# Swapping antibody residues against Immunity protein 50

The target is Immunity protein 50 of a polymorphic toxin system from Pseudomonadota.

Target sequence: MTLHFLDFDYSEDEEGTGTWDAMASVPTDRLPELLAEITALLDWAHTEFGALRGPVETGGLWDYDLQCERDGLPLLALGFDIHERQIHPRPQSQPQAWVTLTLSLSGGPAFAAAFVDRFGAT

Starting antibody Fv, with heavy (HC) and light (LC) chains each numbered sequentially: VH: QVQLVQSGAEVKKPGASVKVSCKASGYTFTNKVMHWVRQAPGQGLEWMGRIHLEIPDTKYAPRLQDRVTMTRDTSTSTVYMELSSLRSEDTAVYYCARKNDPSRLYWGQGTTVTVSS VL: DVVMTQSPLSLPVTLGQPASISCKSSQSLLNSFGKTKLNWFQQRPGQSPRRLIYEVSNRSSGVPDRFSGSGSGTDFTLKISRVEAEDVGVYYCMQGTHVPGTFGQGTRLEIK

Folding the sequences together gives this model.
């Protein structure tokens, strides 16, 4: 799968626990496409690893953190609803404003291998 | 109750290879990674790498990656560390180490490898 | 590689007195999930290493409460509130946030 907005910076600890960090800033009229890309990624991760989501240090296979910045507003934490298969809350902003989404992923070697397999090739 | 039992001491000549085993016994861990650490006589500790016990995923220290190979045999709960092209500076005690959970880290008894001409 | 620098390298201590060991890393050990994989190990003469502290300040199972760890970012400290005879040995800090994992040079604790 090709990502169009997210460009991940990868780091790894000595246990093989990886961290993927991406930030994307878009004008409001492009926000639905960015959210669709993040939704597709998080839906894939929950489908493949969902029962074992949580801190890798305590036995989870993967975890994520999704934050939304909008000019002049407090930082808004977003989450993926596994039943509705979409991101909540849906951020709202002025039509010509910019919105920045920051997505961090954490995962062990099994998650890292699956991530590369799904998103690594062009 | 987890034990890590390593193979016995080895004496090798320069240019040879050594393969040290580490067998785990006890119950299931949440952590699936085995580490290898060595200690030259009178020196500090050096991390050599780690291997995942359930999937083919291995990471080596860059200084050693051309000479070290780690493998596993899941049927016997045994991990192997092979170091090739041995030099006198590879003389060390080699340890395997594994967590049970975040609060419990277990070490093997150590395997002395002596490289002498 | 992340360089881990310990001080002092030799630490003579009177029995029953406190001891403190410093460890500095060449780069931050904090990851983007707020985890800092900084460990402290003890090695008694002739023994395998034993982990005392993980993730900066957590005591490993079975480690006496006279051992404590603190610090953040690049600066870390191991403290022993009252040194006992069994505490003789070499102490290593170790970072596991970055690959390769790396150890400090060690601090030799002795009873004077």
């Amino acid at each position: 799968m090709t990502l169009h907005f997210l460009d991940f910076d990868y780091s790894e600890d000595e246990e093989g626990t990886g961290t993927w960090d991406a930030m994307a800033s878009v004008p409001t009229d492009r926000l639905p496409e960015l959210l669709a890309e993040i939704t597709a990624l998080l839906d894939w991760a929950h489908t493949e690893f969902g029962a074992l989501r949580g801190p890798v240090e305590t036995g989870g296979l993967w975890d994520y953190d999704l934050q939304c910045e909008r000019d002049g507003l407090p930082l808004l934490a977003l989450g993926f609803d596994i039943h509705e298969r979409q991101i909540h809350p849906r951020p709202q902003s002025q039509p010509q404003a910019w919105v920045t989404l920051t997505l961090s992923l954490s995962g062990g070697p099994a998650f890292a291998a699956a991530f590369v397999d799904r998103f690594g090739a062009t | 109750q987890v034990q890590l039992v390593q193979s016995g001491a080895e004496v090798k000549k320069p240019g040879a290879s050594v393969k040290v085993s580490c067998k785990a016994s006890g119950y299931t861990f949440t952590n699936k990674v085995m580490h290898w650490v060595r200690q030259a006589p009178g020196q500090g500790l050096e991390w050599m790498g780690r291997i995942h016990l359930e999937i083919p995923d291995t990471k080596y220290a860059p200084r050693l990656q051309d000479r070290v190979t780690m493998t596993r045999d899941t049927s016997t709960s045994t991990v192997y560390m092979e170091l090739s092209s041995l030099r006198s500076e590879d003389t060390a005690v080699y340890y395997c180490a594994r967590k049970n959970d975040p609060s419990r880290l277990y070490w093997g008894q150590g395997t002395t490898v002596t490289v002498s001409s | 590689d992340v360089v881990m620098t310990q001080s002092p390298l030799s630490l003579p201590v009177t029995l029953g007195q406190p001891a403190s060991i410093s460890c500095k890393s060449s780069q931050s050990l904090l990851n983007s999930f707020g985890k800092t994989k900084l460990n402290w190990f003890q090695q008694r003469p002739g023994q395998s290493p034993r982990r005392l502290i993980y993730e900066v300040s957590n005591r490993s199972s079975g480690v006496p409460d006279r051992f404590s760890g603190s610090g953040s970012g690049t600066d870390f400290t191991l403290k022993i509130s009252r040194v006992e005879a069994e505490d003789v040995g070499v102490y290593y800090c170790m970072q596991g946030t970055h690959v390769p994992g790396t150890f400090g040079q060690g601090t030799r604790l002795e009873i004077k």

Every structure and binding outcome here is a computed prediction rather than a measurement.

## Round 1: LC Phe33His

Does LC Phe33His strengthen, weaken or preserve binding?

Result: It weakens binding, by this estimate.

In CDR-L1, Phe33 lies against target strand residues Thr19, Asp63, Tyr64, Ser104, Leu105 and Ser106. With histidine, no reliable pose emerges. A smaller, more polar ring may cover this surface less well.

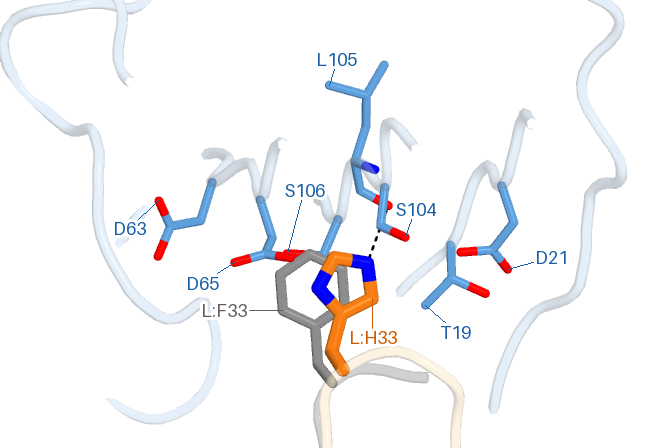
LC Phe33His, with the old side chain gray, the new one orange and target residues, including Thr19, Asp63 and Leu105, blue. In every panel, a dashed line is a polar contact in that particular model; the description keeps to bonds found in a majority of the models.

## Round 2: LC Gly96Asn and Thr97Leu

Are LC Gly96Asn and Thr97Leu likely to make the binder stickier?

Result: No, likely far less sticky.

In CDR-L3, Gly96 forms a backbone-to-backbone hydrogen bond with target Glu14, while Thr97 only grazes target Glu12 and Asp13. The variant cannot be placed with confidence, and this round cannot separate the swaps' effects.

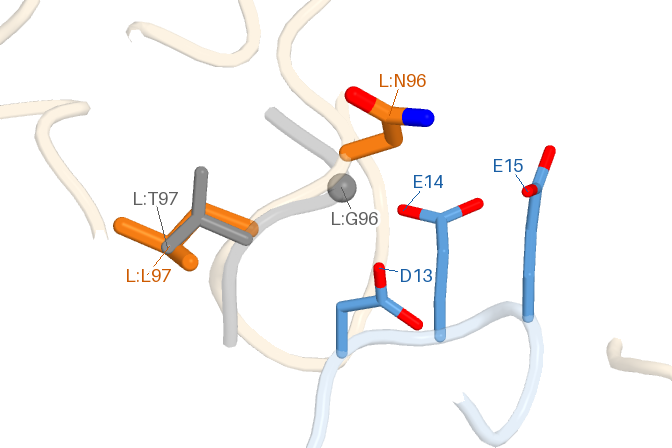
LC Gly96Asn and Thr97Leu beside target Asp13, Glu14 and Glu15.

## Round 3: LC Val99Ala

What should we expect LC Val99Ala to do to binding?

Result: Strengthen it, the prediction says.

Valine in CDR-L3 rests against target Glu12 and Asp13. Alanine instead makes a backbone-to-backbone hydrogen bond with Glu12, perhaps because trimming the branched side chain lets the main chains approach. Elsewhere, LC Lys35 loses contact with target Glu57, and LC Met94 with target Glu14. Ala99 enters the working design.

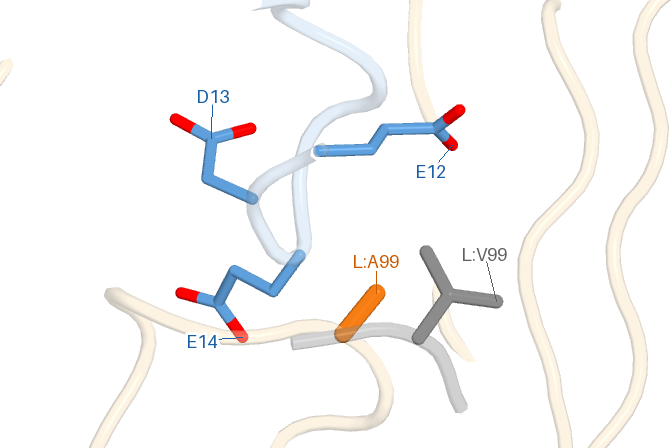
LC Val99Ala beside target Glu12, Asp13 and Glu14.

## Round 4: LC Ser32Gly

Is binding stronger, weaker or unchanged with LC Ser32Gly?

Result: Much weaker than the working design's, by this estimate.

Ser32 in CDR-L1 hydrogen-bonds to target Asp21. Glycine lacks the hydroxyl and merely brushes the surface. HC Asn31 and Lys99 also lose their bonds to target Glu15, suggesting effects beyond this loop.

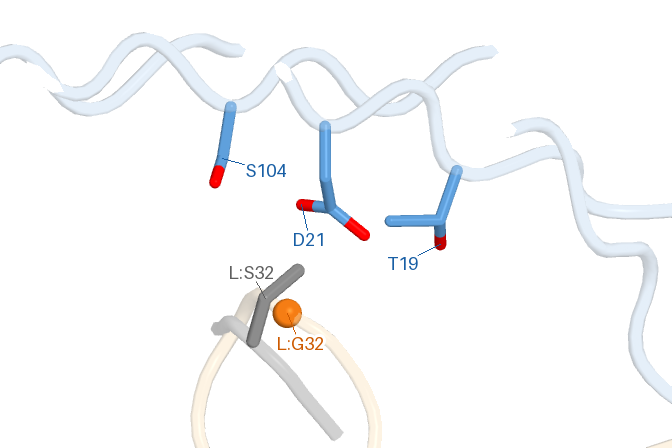
LC Ser32Gly beside target Thr19, Asp21 and Ser104.

## Round 5: LC Gly96Ser

Is LC Gly96Ser likely to give a stickier binder?

Result: No, likely a much less sticky one.

Even this small addition leaves the pose uncertain. Glycine's backbone bond to target Glu14 may require a close approach or a loop shape that side chains hinder.

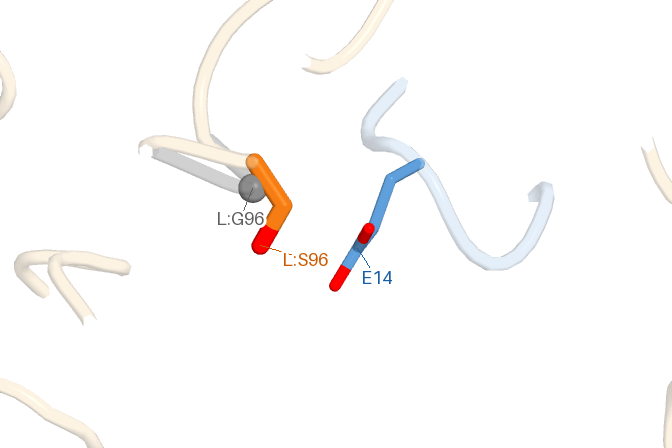
LC Gly96Ser laid onto the working design's pose, beside target Glu14.

## Round 6: LC Ser32Arg and Asn39Gln

What would LC Ser32Arg and Asn39Gln do to binding, if anything?

Result: They are expected to weaken it greatly.

Both sit in CDR-L1. Arg32 replaces serine's hydrogen bond to target Asp21 with a salt bridge, and Gln39 hydrogen-bonds to target Glu14, which asparagine hardly reaches. However, LC Phe33 loses target Thr19, HC Asn31 loses its bond to target Glu15, and LC Glu55 comes near the like-charged target Glu57. These costs may outweigh the gains.

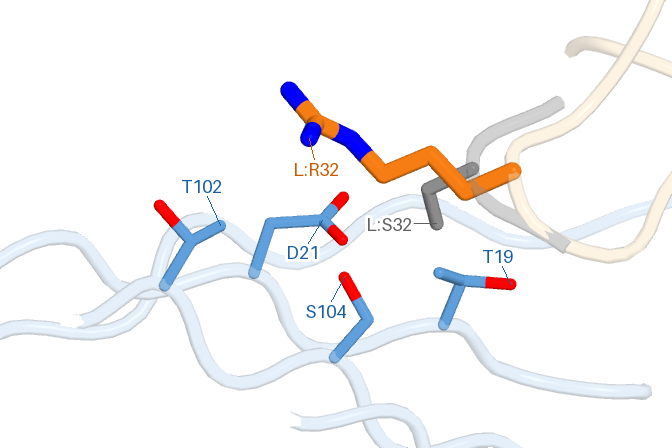
LC Ser32Arg beside target Thr19, Asp21, Thr102 and Ser104.

## Round 7: LC Gly96Glu

Does LC Gly96Glu strengthen, weaken or preserve binding?

Result: It weakens binding sharply, by this estimate.

No dependable pose emerges. Glutamate adds bulk where glycine meets the backbone of target Glu14, and its charge probably suits this acidic stretch poorly. Since neutral serine also fares badly, charge is unlikely to be the whole explanation.

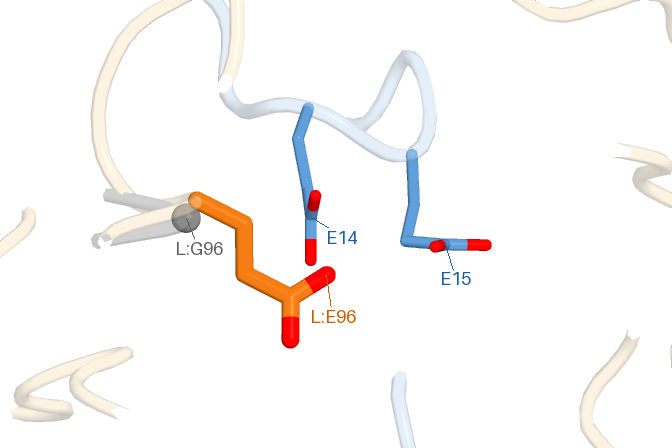
LC Gly96Glu laid onto the working design's pose, beside target Glu14 and Glu15.

## Round 8: LC Ser32Asn

Should LC Ser32Asn make the antibody stickier?

Result: No, it is predicted to be far less sticky.

Asparagine keeps the hydrogen bond to target Asp21 and adds packing there. At target Glu15, HC Val33 gains a contact while HC Asn31 loses its hydrogen bond. These modest changes do not explain so large a drop.

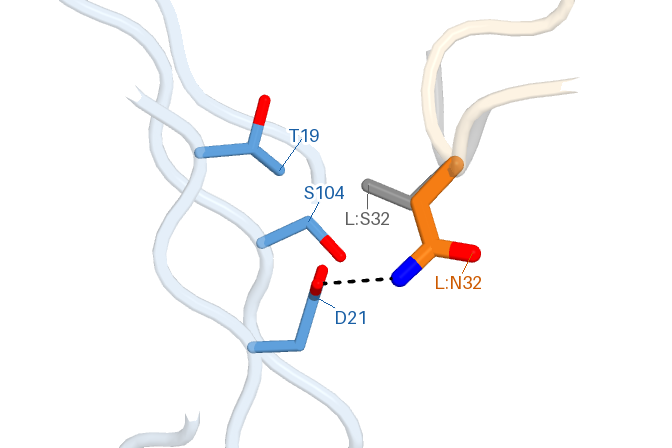
LC Ser32Asn beside target Thr19, Asp21 and Ser104.

## Round 9: LC Ser32Arg

What should we expect from LC Ser32Arg alone?

Result: Much weaker predicted binding.

Replacing serine, the hydrogen-bond partner of target Asp21, leaves no trustworthy pose this time, so arginine is costly even without LC Asn39Gln. Together with glycine and asparagine, it suggests that the site needs both serine's small size and its hydroxyl.

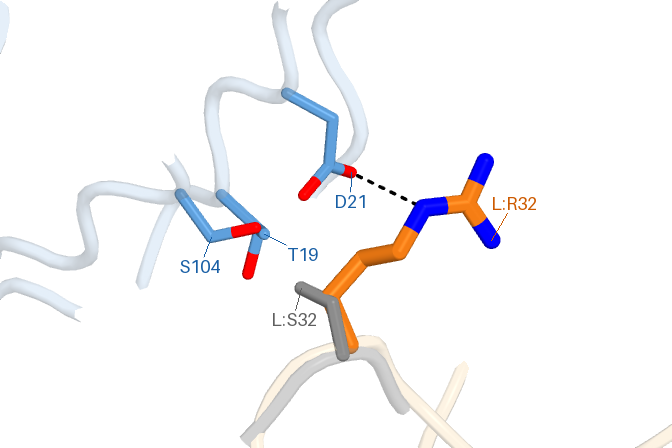
LC Ser32Arg beside target Thr19, Asp21 and Ser104.

## Round 10: HC Pro102Tyr

Does binding rise, fall or hold with HC Pro102Tyr?

Result: It falls, by this estimate.

Pro102 in CDR-H3 only skims target Glu57, and the larger tyrosine finds no lasting contact. LC Lys37 stops packing against target Glu57, although LC Met94 regains target Glu14. Proline's rigidity may help shape the loop.

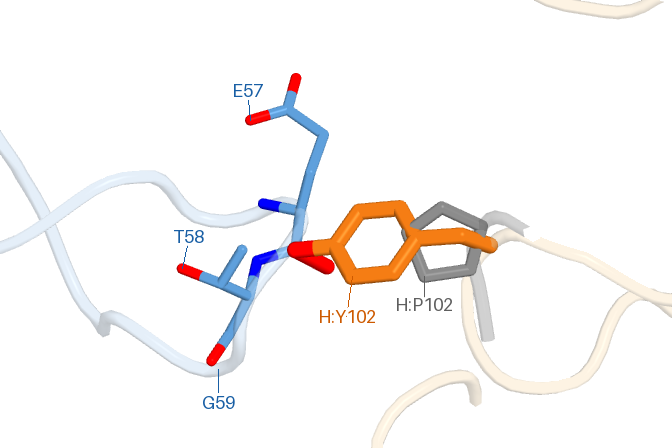
HC Pro102Tyr with target Glu57, Thr58 and Gly59.

## Round 11: LC Lys35Arg

Is LC Lys35Arg likely to make the binder stickier?

Result: Yes, likely stickier.

In the working design, this CDR-L1 lysine has no stable target partner. Arginine lies against target Glu57 and forms a salt bridge, plausibly thanks to its longer reach and broader charged group. The gain comes despite HC Asn31 and Lys99 losing their bonds to target Glu15. Arg35 joins LC Ala99 in the working design.

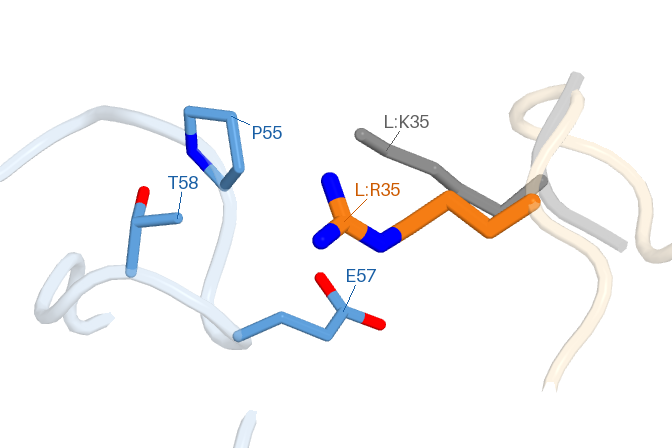
LC Lys35Arg beside target Pro55, Glu57 and Thr58.

## Round 12: HC Arg50Leu

What would HC Arg50Leu do to binding strength?

Result: It is expected to reduce it.

Arg50 in CDR-H2 forms a salt bridge with target Glu12. Leucine gives that up and touches target Glu15 instead. Other contacts appear, including a restored bridge from HC Lys99 to target Glu15, but they apparently cannot replace the lost charge pair.

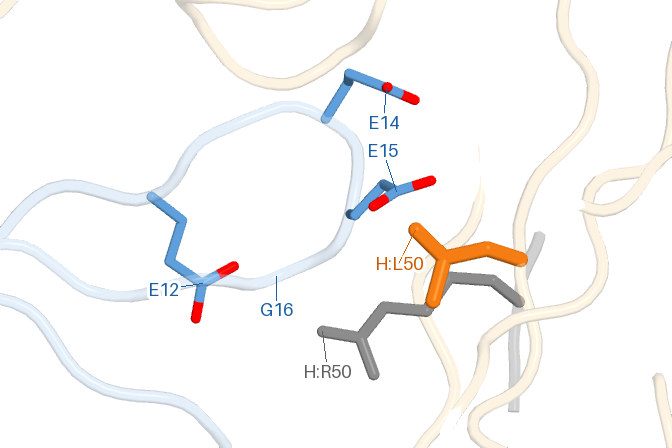
HC Arg50Leu beside target Glu12, Glu14, Glu15 and Gly16.

## Round 13: LC Phe33Asn

Does LC Phe33Asn strengthen, weaken or preserve binding?

Result: It weakens binding greatly, by this estimate.

Phenylalanine's broad contact with the target strands disappears, and asparagine only grazes target Glu57. A new hydrogen bond from LC Asn31 to target Thr19 does not compensate. As with histidine, the likely problem is losing a large nonpolar ring.

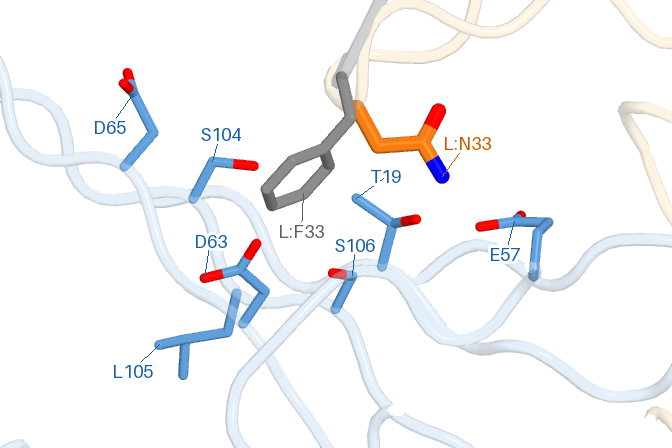
LC Phe33Asn with target residues including Thr19, Glu57, Asp63 and Leu105.

## Round 14: HC Arg50Thr and Ile55Trp

Are HC Arg50Thr and Ile55Trp likely to add stickiness?

Result: No, the binder is predicted to be far less sticky.

In CDR-H2, Thr50 trades the salt bridge with target Glu12 for a hydrogen bond to the backbone of target Glu14 and contact with Glu15. Trp55 rests on target Pro109, as isoleucine does. The pose shifts, and HC Lys99 loses its packing against target Glu15. Lost charge, added bulk or both could be responsible.

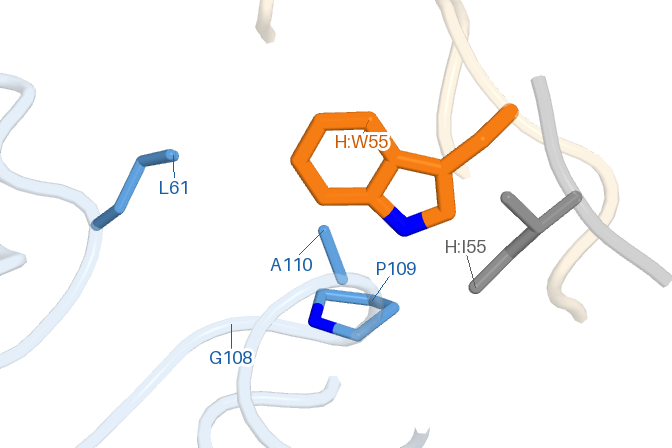
HC Ile55Trp beside target Leu61, Gly108, Pro109 and Ala110.

## Round 15: HC Ile55Val and LC His98Tyr

What should we expect HC Ile55Val and LC His98Tyr to do to binding?

Result: Strengthen it, the prediction says.

The smaller valine keeps the contact with target Pro109. In CDR-L3, histidine scarcely reaches target Glu12, whereas tyrosine's larger ring settles against target Ser11. Target Glu15 also regains a hydrogen bond from HC Asn31, packing from HC Arg50 and a salt bridge from HC Lys99. Both swaps are kept, though neither can be credited alone.

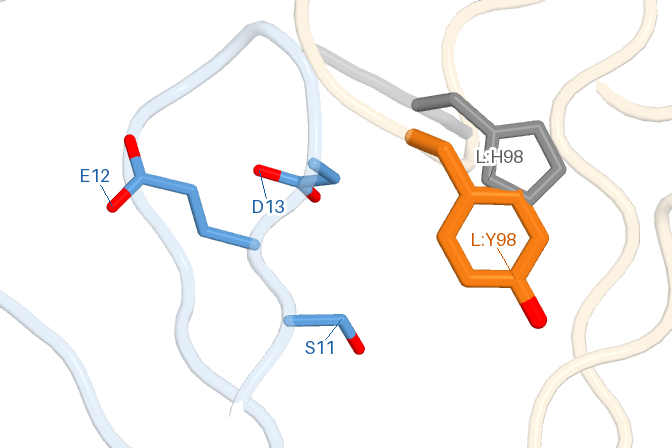
LC His98Tyr beside target Ser11, Glu12 and Asp13.

## The resulting design

The best design overall carries HC Ile55Val with LC Lys35Arg, His98Tyr and Val99Ala. It is predicted to bind far better than the start, with a confidently modeled interface.

Final sequence: VH: QVQLVQSGAEVKKPGASVKVSCKASGYTFTNKVMHWVRQAPGQGLEWMGRIHLEVPDTKYAPRLQDRVTMTRDTSTSTVYMELSSLRSEDTAVYYCARKNDPSRLYWGQGTTVTVSS VL: DVVMTQSPLSLPVTLGQPASISCKSSQSLLNSFGRTKLNWFQQRPGQSPRRLIYEVSNRSSGVPDRFSGSGSGTDFTLKISRVEAEDVGVYYCMQGTYAPGTFGQGTRLEIK

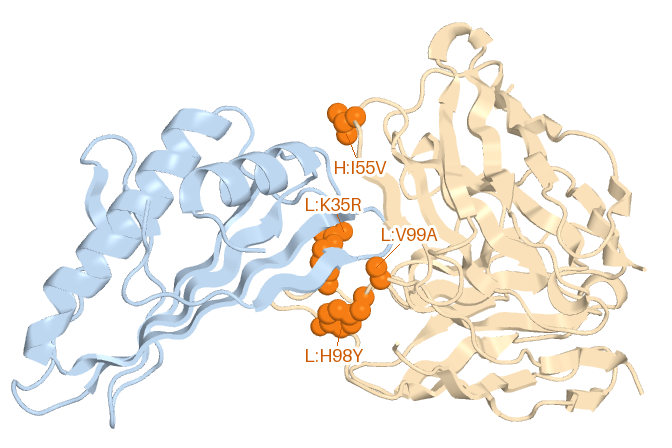
The whole final complex, with the target pale blue, the binder pale orange and side chains that differ from the start as orange spheres.

## What this target wants

The predictions favor positive side chains facing the target's acidic residues: HC Arg50 at Glu12, HC Lys99 at Glu15, LC Lys37 at Asp13 and Glu57, and LC Arg35 at Glu57. HC Asn31 and His35 add hydrogen bonds to target Glu15.

They also favor small residues where backbones meet, with LC Gly96 at target Glu14 and LC Ala99 at target Glu12. Against the target's strands, they prefer the nonpolar ring of LC Phe33 and the compact hydroxyl of LC Ser32. HC Val55 on target Pro109 and LC Tyr98 on target Ser11 are supported only as a pair.

The modeled outcomes argue against adding a side chain at LC position 96, putting a polar residue in place of LC Phe33, removing the charge of HC Arg50, or replacing HC Pro102 with tyrosine. They also discourage shrinking or enlarging LC Ser32, even when the replacement still bonds to target Asp21.